# Designing a minibinder against RutR

The target is the HTH-type transcriptional regulator RutR from Micrococcales.

Target sequence: MPARGPYRKTAAKREEILRAALDVVDKNGFSGATVKELAEAVDMSQNGMLYYFGSKDALFLEILRWHDADTAAMIDPEHTDFSIGFANRILDALSYSVAVNGISQLLLSLLIAAGDPEHPAHTYFRERYESFVLYAHQGLSGAQARGEFPADGDPEAAAVILASSFDGLQLMWMYDPSIDVRARMAQLLSSLGVSDAASTETSSAPTGPEAAPIR

Starting binder sequence: DRYRRLRRRLLERLVRAVRDGSRHLSFWDIPALSNMASRSEDEDEKERIRRLLRQYRAIVEDDDDDD

In silico complex, binder last:
């Protein structure tokens, strides 16, 4: 077994801080989640907190990376056929984002700040959008080849629309939580002409990320 | 070709993450990489991507020890 003592202690403390930070964001909003508030939640000094992460924005970027990695760890690429059910995976990811305390608010708040090319999260969000668009384009192109997306449709344009609406539905949901973001995204897919089984691929059993652990 | 560049950049990120032992891939990177492997007509490329994804998952699982 690899030596794990120092790294395990550091990793456990970092995870405690990251989990507490999500709870603070859920309760107080992104702007209300100050370094002071986060430090108090985990019984640390503000200087101690900044020693671990460097800045508030760097801390919240690491929370997103931790969340992404935990979600990705639930995926086994050898035993998951992503060429089938791409639409349901988008729907499941959207449902999960609004179900996890504070994650939508963190994502969208940091996304806006990261629009500045000098922001520490700028490259992360650019690459995240690139991968979403690539994934959606792959799924739409495959569906098109199978007759499950219009032959005269434009998979690139549709992929951009899906990426935009993925974030936009979460934004509207934060103002009106009665919005069923999954149902609205499924309606969008249907309106774009995607006929493959968004409704038949949806089951009562979870098929994407789940509550706890977020792995 | 825009999508060829996106695929190349994404694969480079995977290679770097595995080499460096980092968990810095975004949420959509894994599904997109898996589809690149499935759609590849080059069996060596397909297996390389799948091997790298297995290695990445192992890195992430090691890092998530809940002591």
């Amino acid at each position: 077994m690899p030596a794990r003592g120092p790294y395990r202690k550091t990793a456990a403390k970092r995870e405690e801080i990251l989990r507490a930070a999500l709870d603070v964001v859920d309760k107080n909003g992104f702007s209300g989640a100050t370094v002071k508030e986060l430090a108090e939640a985990v019984d640390m000094s503000q200087n101690g907190m900044l020693y671990y992460f460097g800045s508030k924005d760097a801390l919240f970027l690491e929370i997103l990376r931790w969340h992404d990695a935990d979600t990705a760890a639930m995926i086994d690429p050898e035993h998951t056929d992503f060429s089938i059910g791409f639409a349901n995976r988008i729907l499941d990811a959207l449902s999960y984002s609004v179900a996890v305390n504070g994650i939508s608010q963190l994502l969208l708040s940091l996304l806006i700040a990261a629009g500045d090319p000098e922001h520490p999260a700028h490259t992360y969000f650019r690459e995240r959008y690139e991968s979403f668009v690539l994934y959606a384009h792959q799924g739409l192109s495959g569906a098109q080849a199978r007759g499950e997306f219009p032959a005269d449709g434009d998979p690139e344009a549709a992929a951009v629309i899906l990426a935009s609406s993925f974030d936009g539905l979460q934004l509207m949901w934060m103002y009106d939580p009665s919005i069923d973001v999954r149902a609205r995204m499924a309606q969008l897919l249907s309106s774009l002409g995607v006929s493959d089984a968004a409704s038949t691929e949806t089951s009562s059993a979870p098929t994407g990320p789940e509550a706890a652990p977020i792995r | 070709d825009r999508y060829r560049r996106l695929r190349r950049r994404l694969l480079e990120r995977l290679v770097r993450a595995v080499r460096d032992g980092s968990r810095h891939l975004s949420f959509w990177d894994i599904p997109a990489l898996s589809n690149m492997a499935s759609r590849s007509e080059d069996e060596d490329e397909k297996e390389r991507i799948r091997r790298l994804l297995r290695q990445y998952r192992a890195i992430v699982e090691d890092d998530d020890d809940d002591d």

Every structure and binding outcome described here is a computational prediction rather than a measurement.

## The flanking helices

Is R9K+L25E+R54K+D64A predicted to bind better than the starting design? No, worse, so the start remains the template, the best design so far. In binder helix 1, K9 keeps the salt bridge to target E130 but lies near the target's positive R126. In helix 3, K54 loses the bridge to target E78, and the binder shifts. Either change could contribute.

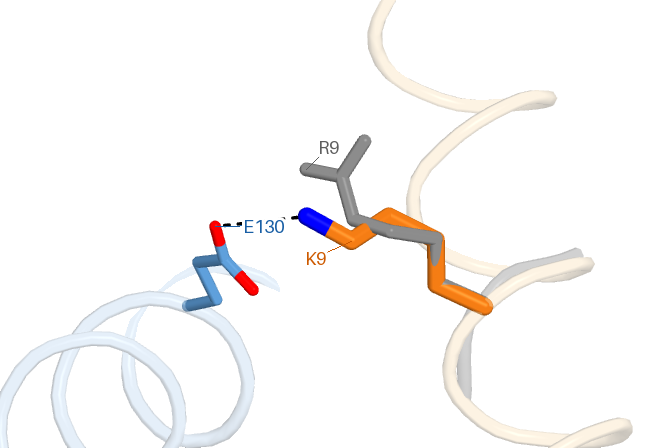
R9K beside target E130, with the old side chain gray, the new one orange and the target blue. Each close-up shows one of several predicted models, with close polar atoms joined by dashes; the discussion ignores those that don't recur across predictions.

What does Y3T+L25Y+V60W+D64Q do to complex formation? It is predicted to disfavour it. Binder Y3 rests against target V133, L134, H137 and E156, whereas the small threonine only grazes that patch. Binder Y25 and W60 find target alanines, apparently without making up the loss.

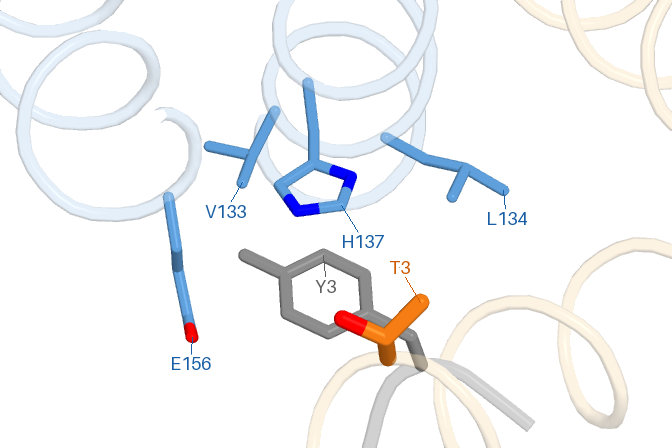
Y3T with target V133, L134, H137 and E156.

## The central helix

Is H24E+W28Y+D29L+N35L better, worse or the same as the template? Worse, by prediction. Binder W28 fills a largely hydrophobic pocket of target I90, A93, S131, F132, Y135 and F166. Tyrosine lies instead by target T71, A72, I75 and R128 as the binder moves. The leucines also forfeit hydrogen bonds to target S131, S83 and Q138, so the vacated pocket is only one likely cause.

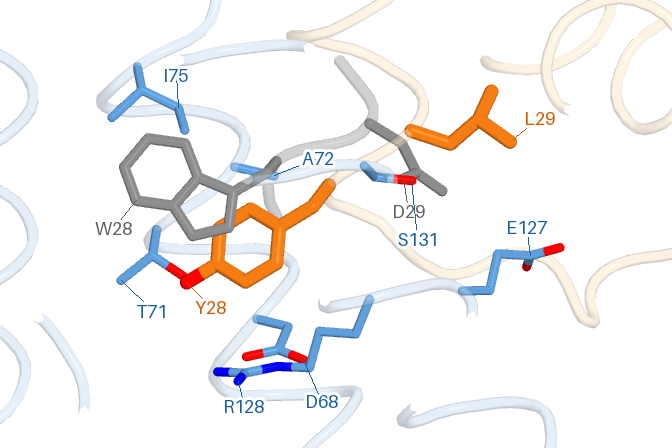
W28Y and D29L with target T71, A72, I75, R128 and S131.

Would N35S be worth keeping? Yes, predicted binding improves, and this candidate becomes the template. Serine gives up asparagine's hydrogen bond to the target S83 backbone, but keeps the one to Q138, still touches F82 and adds Y135. A smaller side chain may fit better beside these target rings.

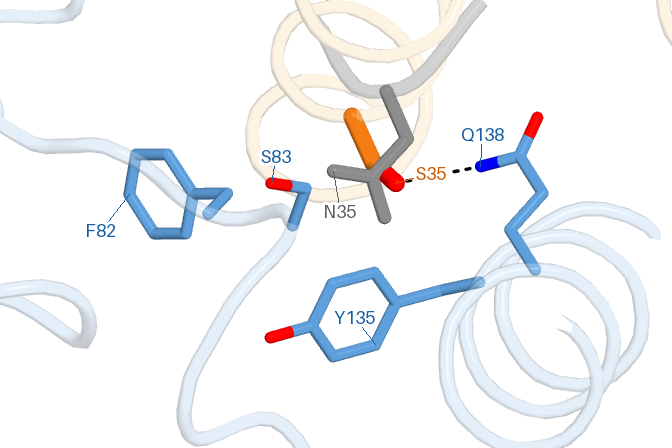
N35S with target F82, S83, Y135 and Q138.

How does R39T change affinity? It is predicted to leave it about unchanged, so arginine stays. Threonine loses the packing and backbone hydrogen bond with target Q138, suggesting that these contribute little here.

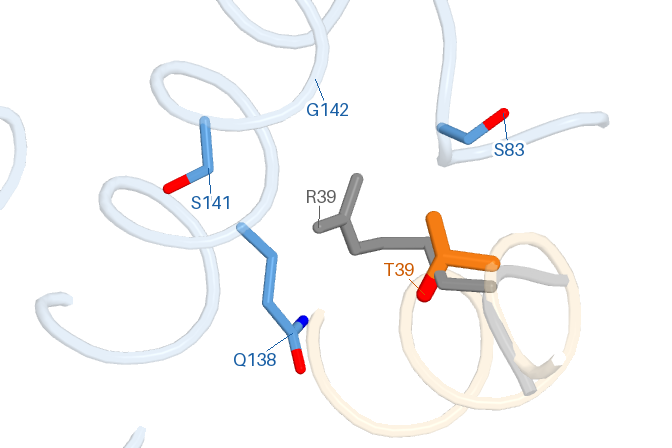
R39T with target S83, Q138, S141 and G142.

Is I30V+P31M+R39Q+D63S predicted to be the better binder? Yes, and all four substitutions enter the template. Binder M31 keeps proline's contacts with target F82 and Y135 and extends to I75 and R89, while binder V30 still meets target A72 and I75. Binder Q39 adds contact with target S83, and the S63 backbone hydrogen-bonds to target R19. Flexible methionine plausibly fills this hydrophobic surface better, though its effect is not isolated.

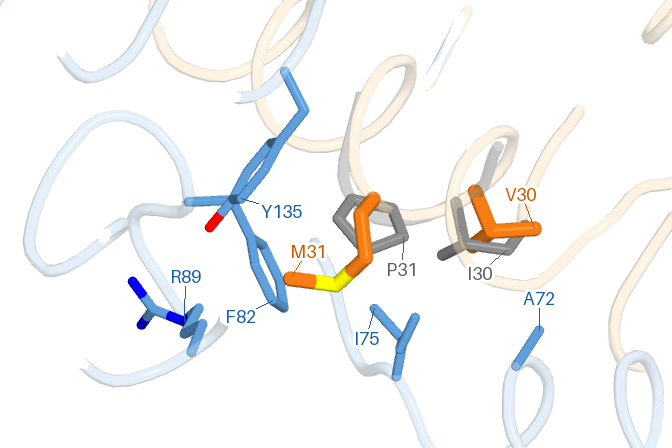
P31M and I30V with target A72, I75, F82, R89 and Y135.

What should F27I do to complex formation? Little is predicted to change, and phenylalanine stays. Isoleucine still lies against target T71, A72 and I75, trading A93 for D68, so the aromatic ring seems dispensable.

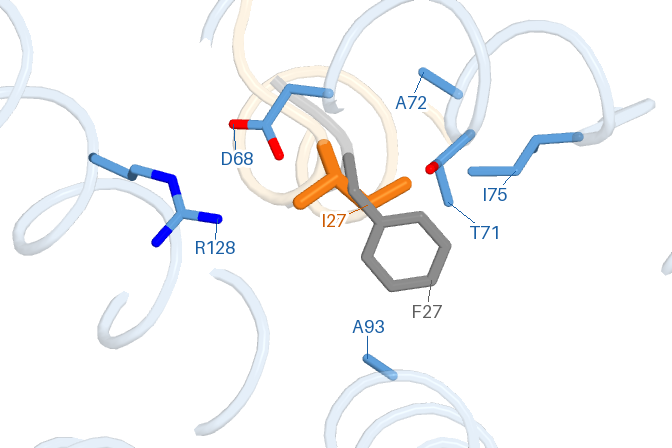
F27I with target D68, T71, A72, I75 and A93.

Is R13N+H24Q+A32V+Q39H better, worse or the same? It is predicted to be far worse. Binder N13 loses the salt bridge to target E127, H39 lets go of target Q138, and the binder shifts. V32 meets target L134 and Y135 as alanine does, but its branched side chain may crowd them and suits a helix less well. No single substitution can be blamed.

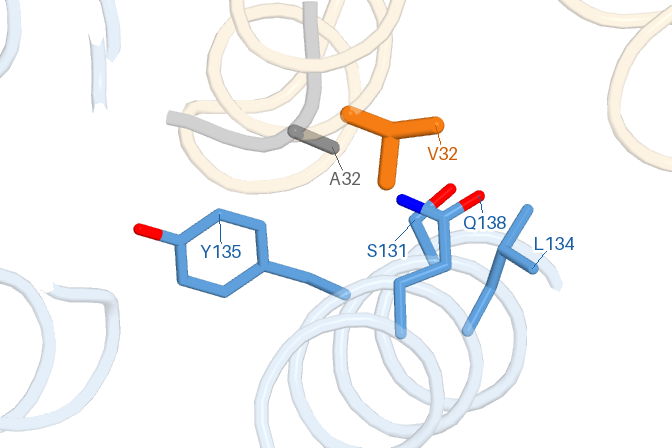
A32V with target S131, L134, Y135 and Q138.

## Helix 1 and the binder's tail

Would Y3L+S38D+D64R+D65A be worth adopting? Not especially: predicted binding barely changes, and the template stands. Binder R64 turns a repulsion with target D70 into a salt bridge, but D38 brings negative charge near target D81, and L3 loses target V133. Gains and losses may cancel.

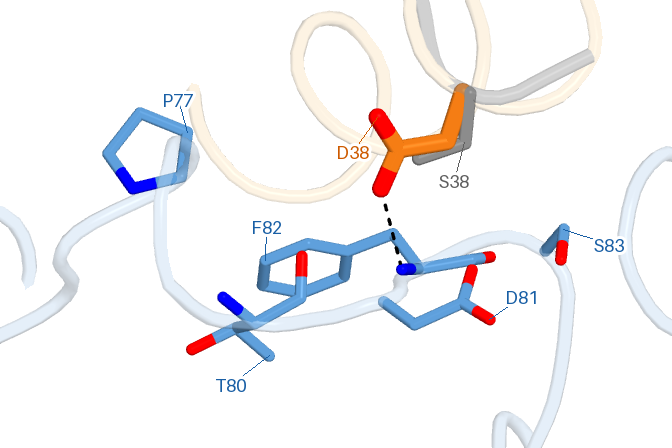
S38D with target P77, T80, D81, F82 and S83.

How does Y3F+L6Y+Y56F+D67S change affinity? It is predicted to raise it, giving a new template. Binder F3 and Y6 keep their predecessors' contacts, and both add target L134, a hydrophobic partner for their rings. In the tail, S67 hydrogen-bonds to target R19, where aspartate has no lasting contact, while F56 only brushes the target. The credit may be shared.

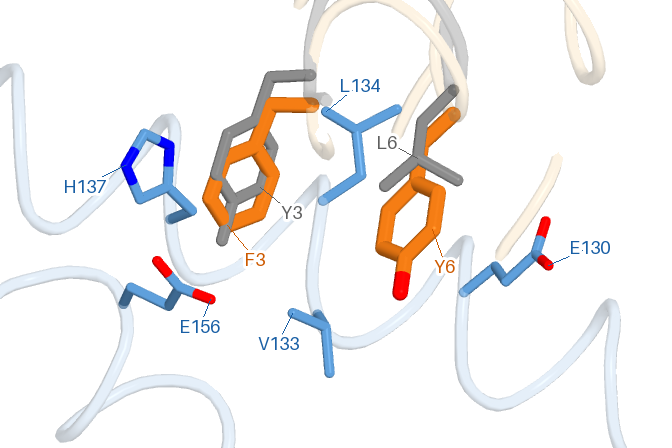
Y3F and L6Y with target E130, V133, L134, H137 and E156.

Is Y6I predicted to bind better? No, comparably, so tyrosine remains. Both side chains lie against target E130 and L134, which suggests that nonpolar bulk suffices.

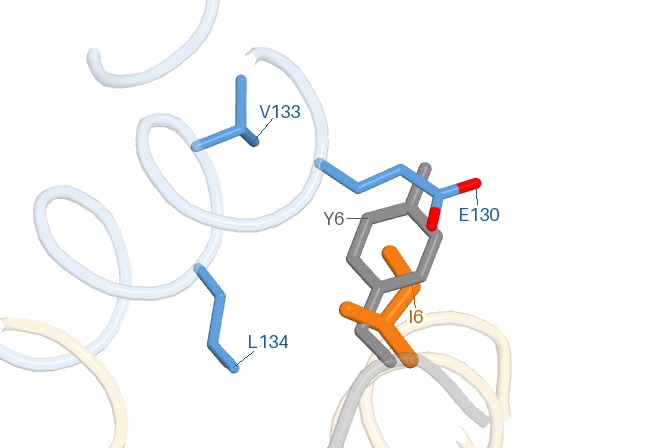
Y6I with target E130, V133 and L134.

What happens to complex formation with S63N? It is predicted to be essentially unaffected, and serine stays. The hydrogen bond to target R19 comes from the binder backbone, which either residue supplies.

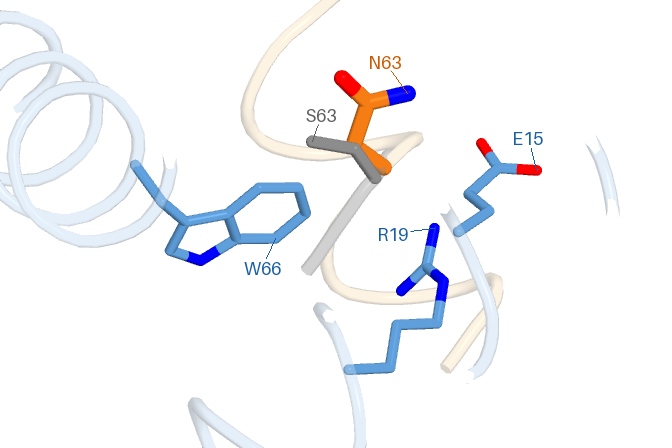
S63N with target E15, R19 and W66.

Does L10R+V30L+Q39N+D66Y fare better, worse or the same? Predicted binding is worse. Binder R10 gains salt bridges to target E127 and E130, where leucine hardly engages the target. Yet the binder shifts, L30 loses valine's close fit against target A72 and I75, and N39 scarcely reaches target Q138. The new charge pairs apparently cannot offset a disturbed central helix.

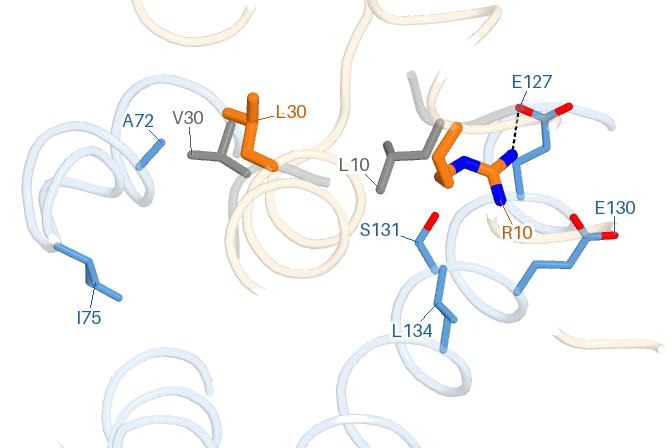
L10R and V30L with target A72, I75, E127, E130 and S131.

Would R13M be worth keeping? Not especially, as modelled binding hardly moves, so arginine remains. Methionine loses both the salt bridge to target E127 and the hydrogen bond to S131. Losing that bridge is therefore unlikely, by itself, to explain the large decline of the candidate containing R13N.

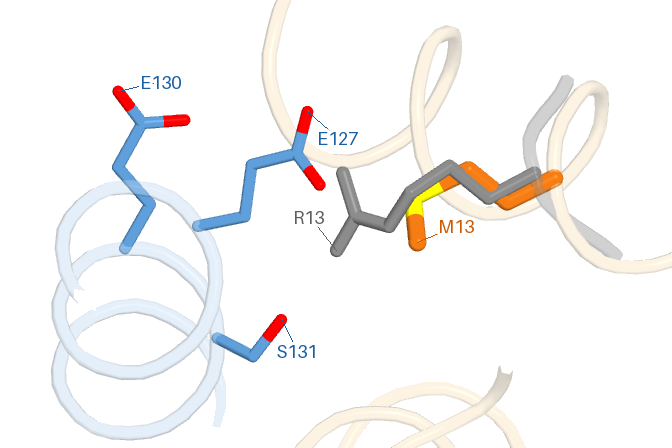
R13M with target E127, E130 and S131.

How does F3L+Y6V+R23M+V30I affect affinity? It is expected to lower it. Binder M23 loses arginine's contacts with target W66 and A69 and its salt bridge to D70, while binder L3 no longer reaches target V133 or L134. Binder I30 also loses steady contact, although isoleucine fits there in the starting design, so its effect probably depends on its neighbours.

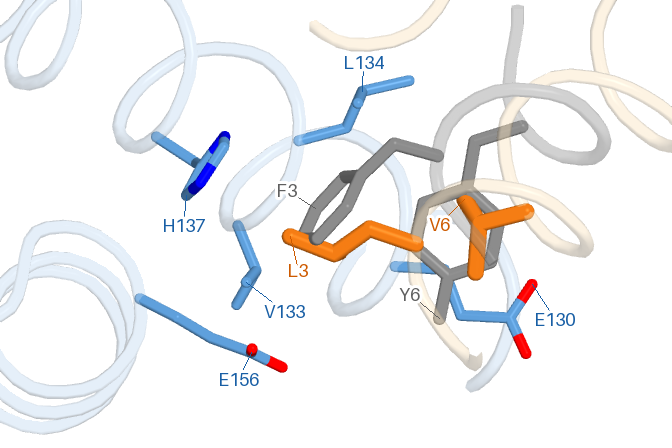
F3L and Y6V with target E130, V133, L134, H137 and E156.

## The loop and helix 3

Is R23K+S35A+R57K+D64K predicted to be the better binder? No, it is comparable, and the template stands. Binder K23 preserves the salt bridge to target D70, and K64 removes a negative charge near it. This may balance what is lost: A35 cannot hydrogen-bond to target Q138 as serine does, and K57 drops the bridges to target D76 and E78.

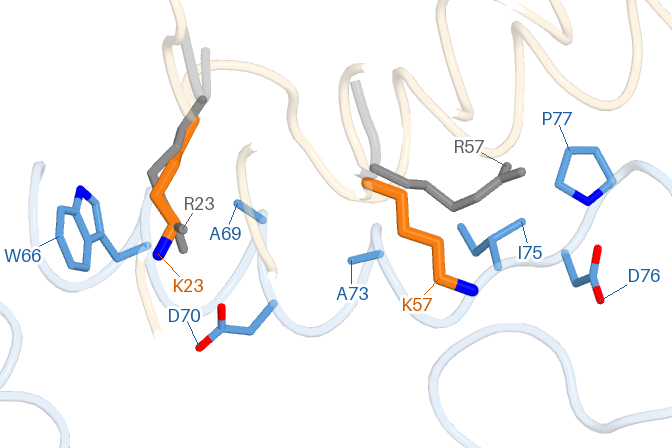
R23K and R57K with target W66, A69, D70, A73 and D76.

What does D65S do to complex formation? It is predicted to make little difference, so aspartate stays. Neither residue holds a contact with the target, and the accompanying loss of the hydrogen bond between binder S63 and target R19 appears tolerable.

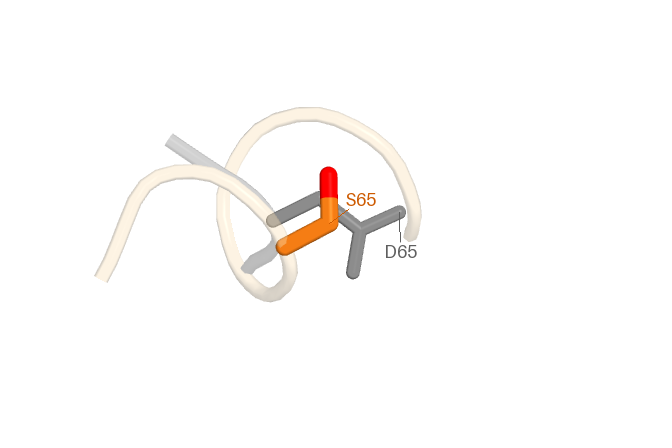
D65S, with no target residue near enough to draw.

## What RutR wants from a binder

The best design carries N35S, then I30V+P31M+R39Q+D63S, then Y3F+L6Y+Y56F+D67S. It is predicted to bind far better than the start, with a confidently modelled interface.

Final sequence: DRFRRYRRRLLERLVRAVRDGSRHLSFWDVMALSSMASQSEDEDEKERIRRLLRQFRAIVEDSDDDS

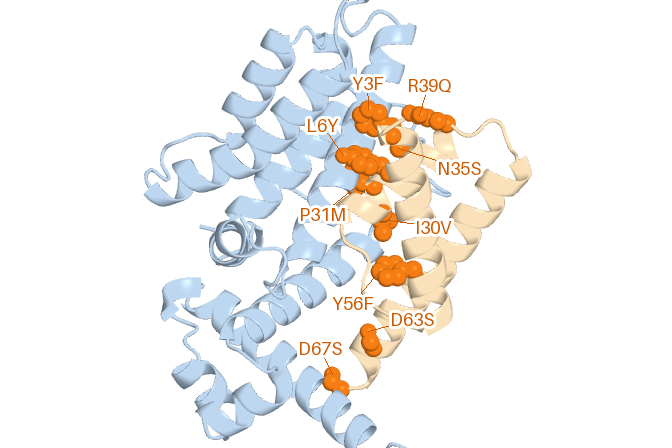
The final complex, with the target pale blue, the binder pale orange and side chains that differ from the start as orange spheres.

The predictions favour a hydrophobic face on the binder's central helix: W28 in the pocket around target F132 and F166, V30 against target A72 and I75, M31 reaching target F82 and Y135, and phenylalanine or isoleucine at 27. Small residues appear to suit binder positions 32 and 35, though N35S is the only improvement traced to a single substitution.

Around this core, they favour an aromatic ring at binder position 3 and a bulky hydrophobe at 6 over target L134, along with a positive residue at 23 facing target D70. Positions 13, 39, 63 and 65 each tolerate the single substitution tested there.

They disfavour candidates that replace W28, enlarge A32, put threonine at 3 or leucine at 30, or remove the charge at 23, although each warning comes from substitutions made together. Every candidate that shifts the binder on the target is predicted to bind worse, even when it gains salt bridges.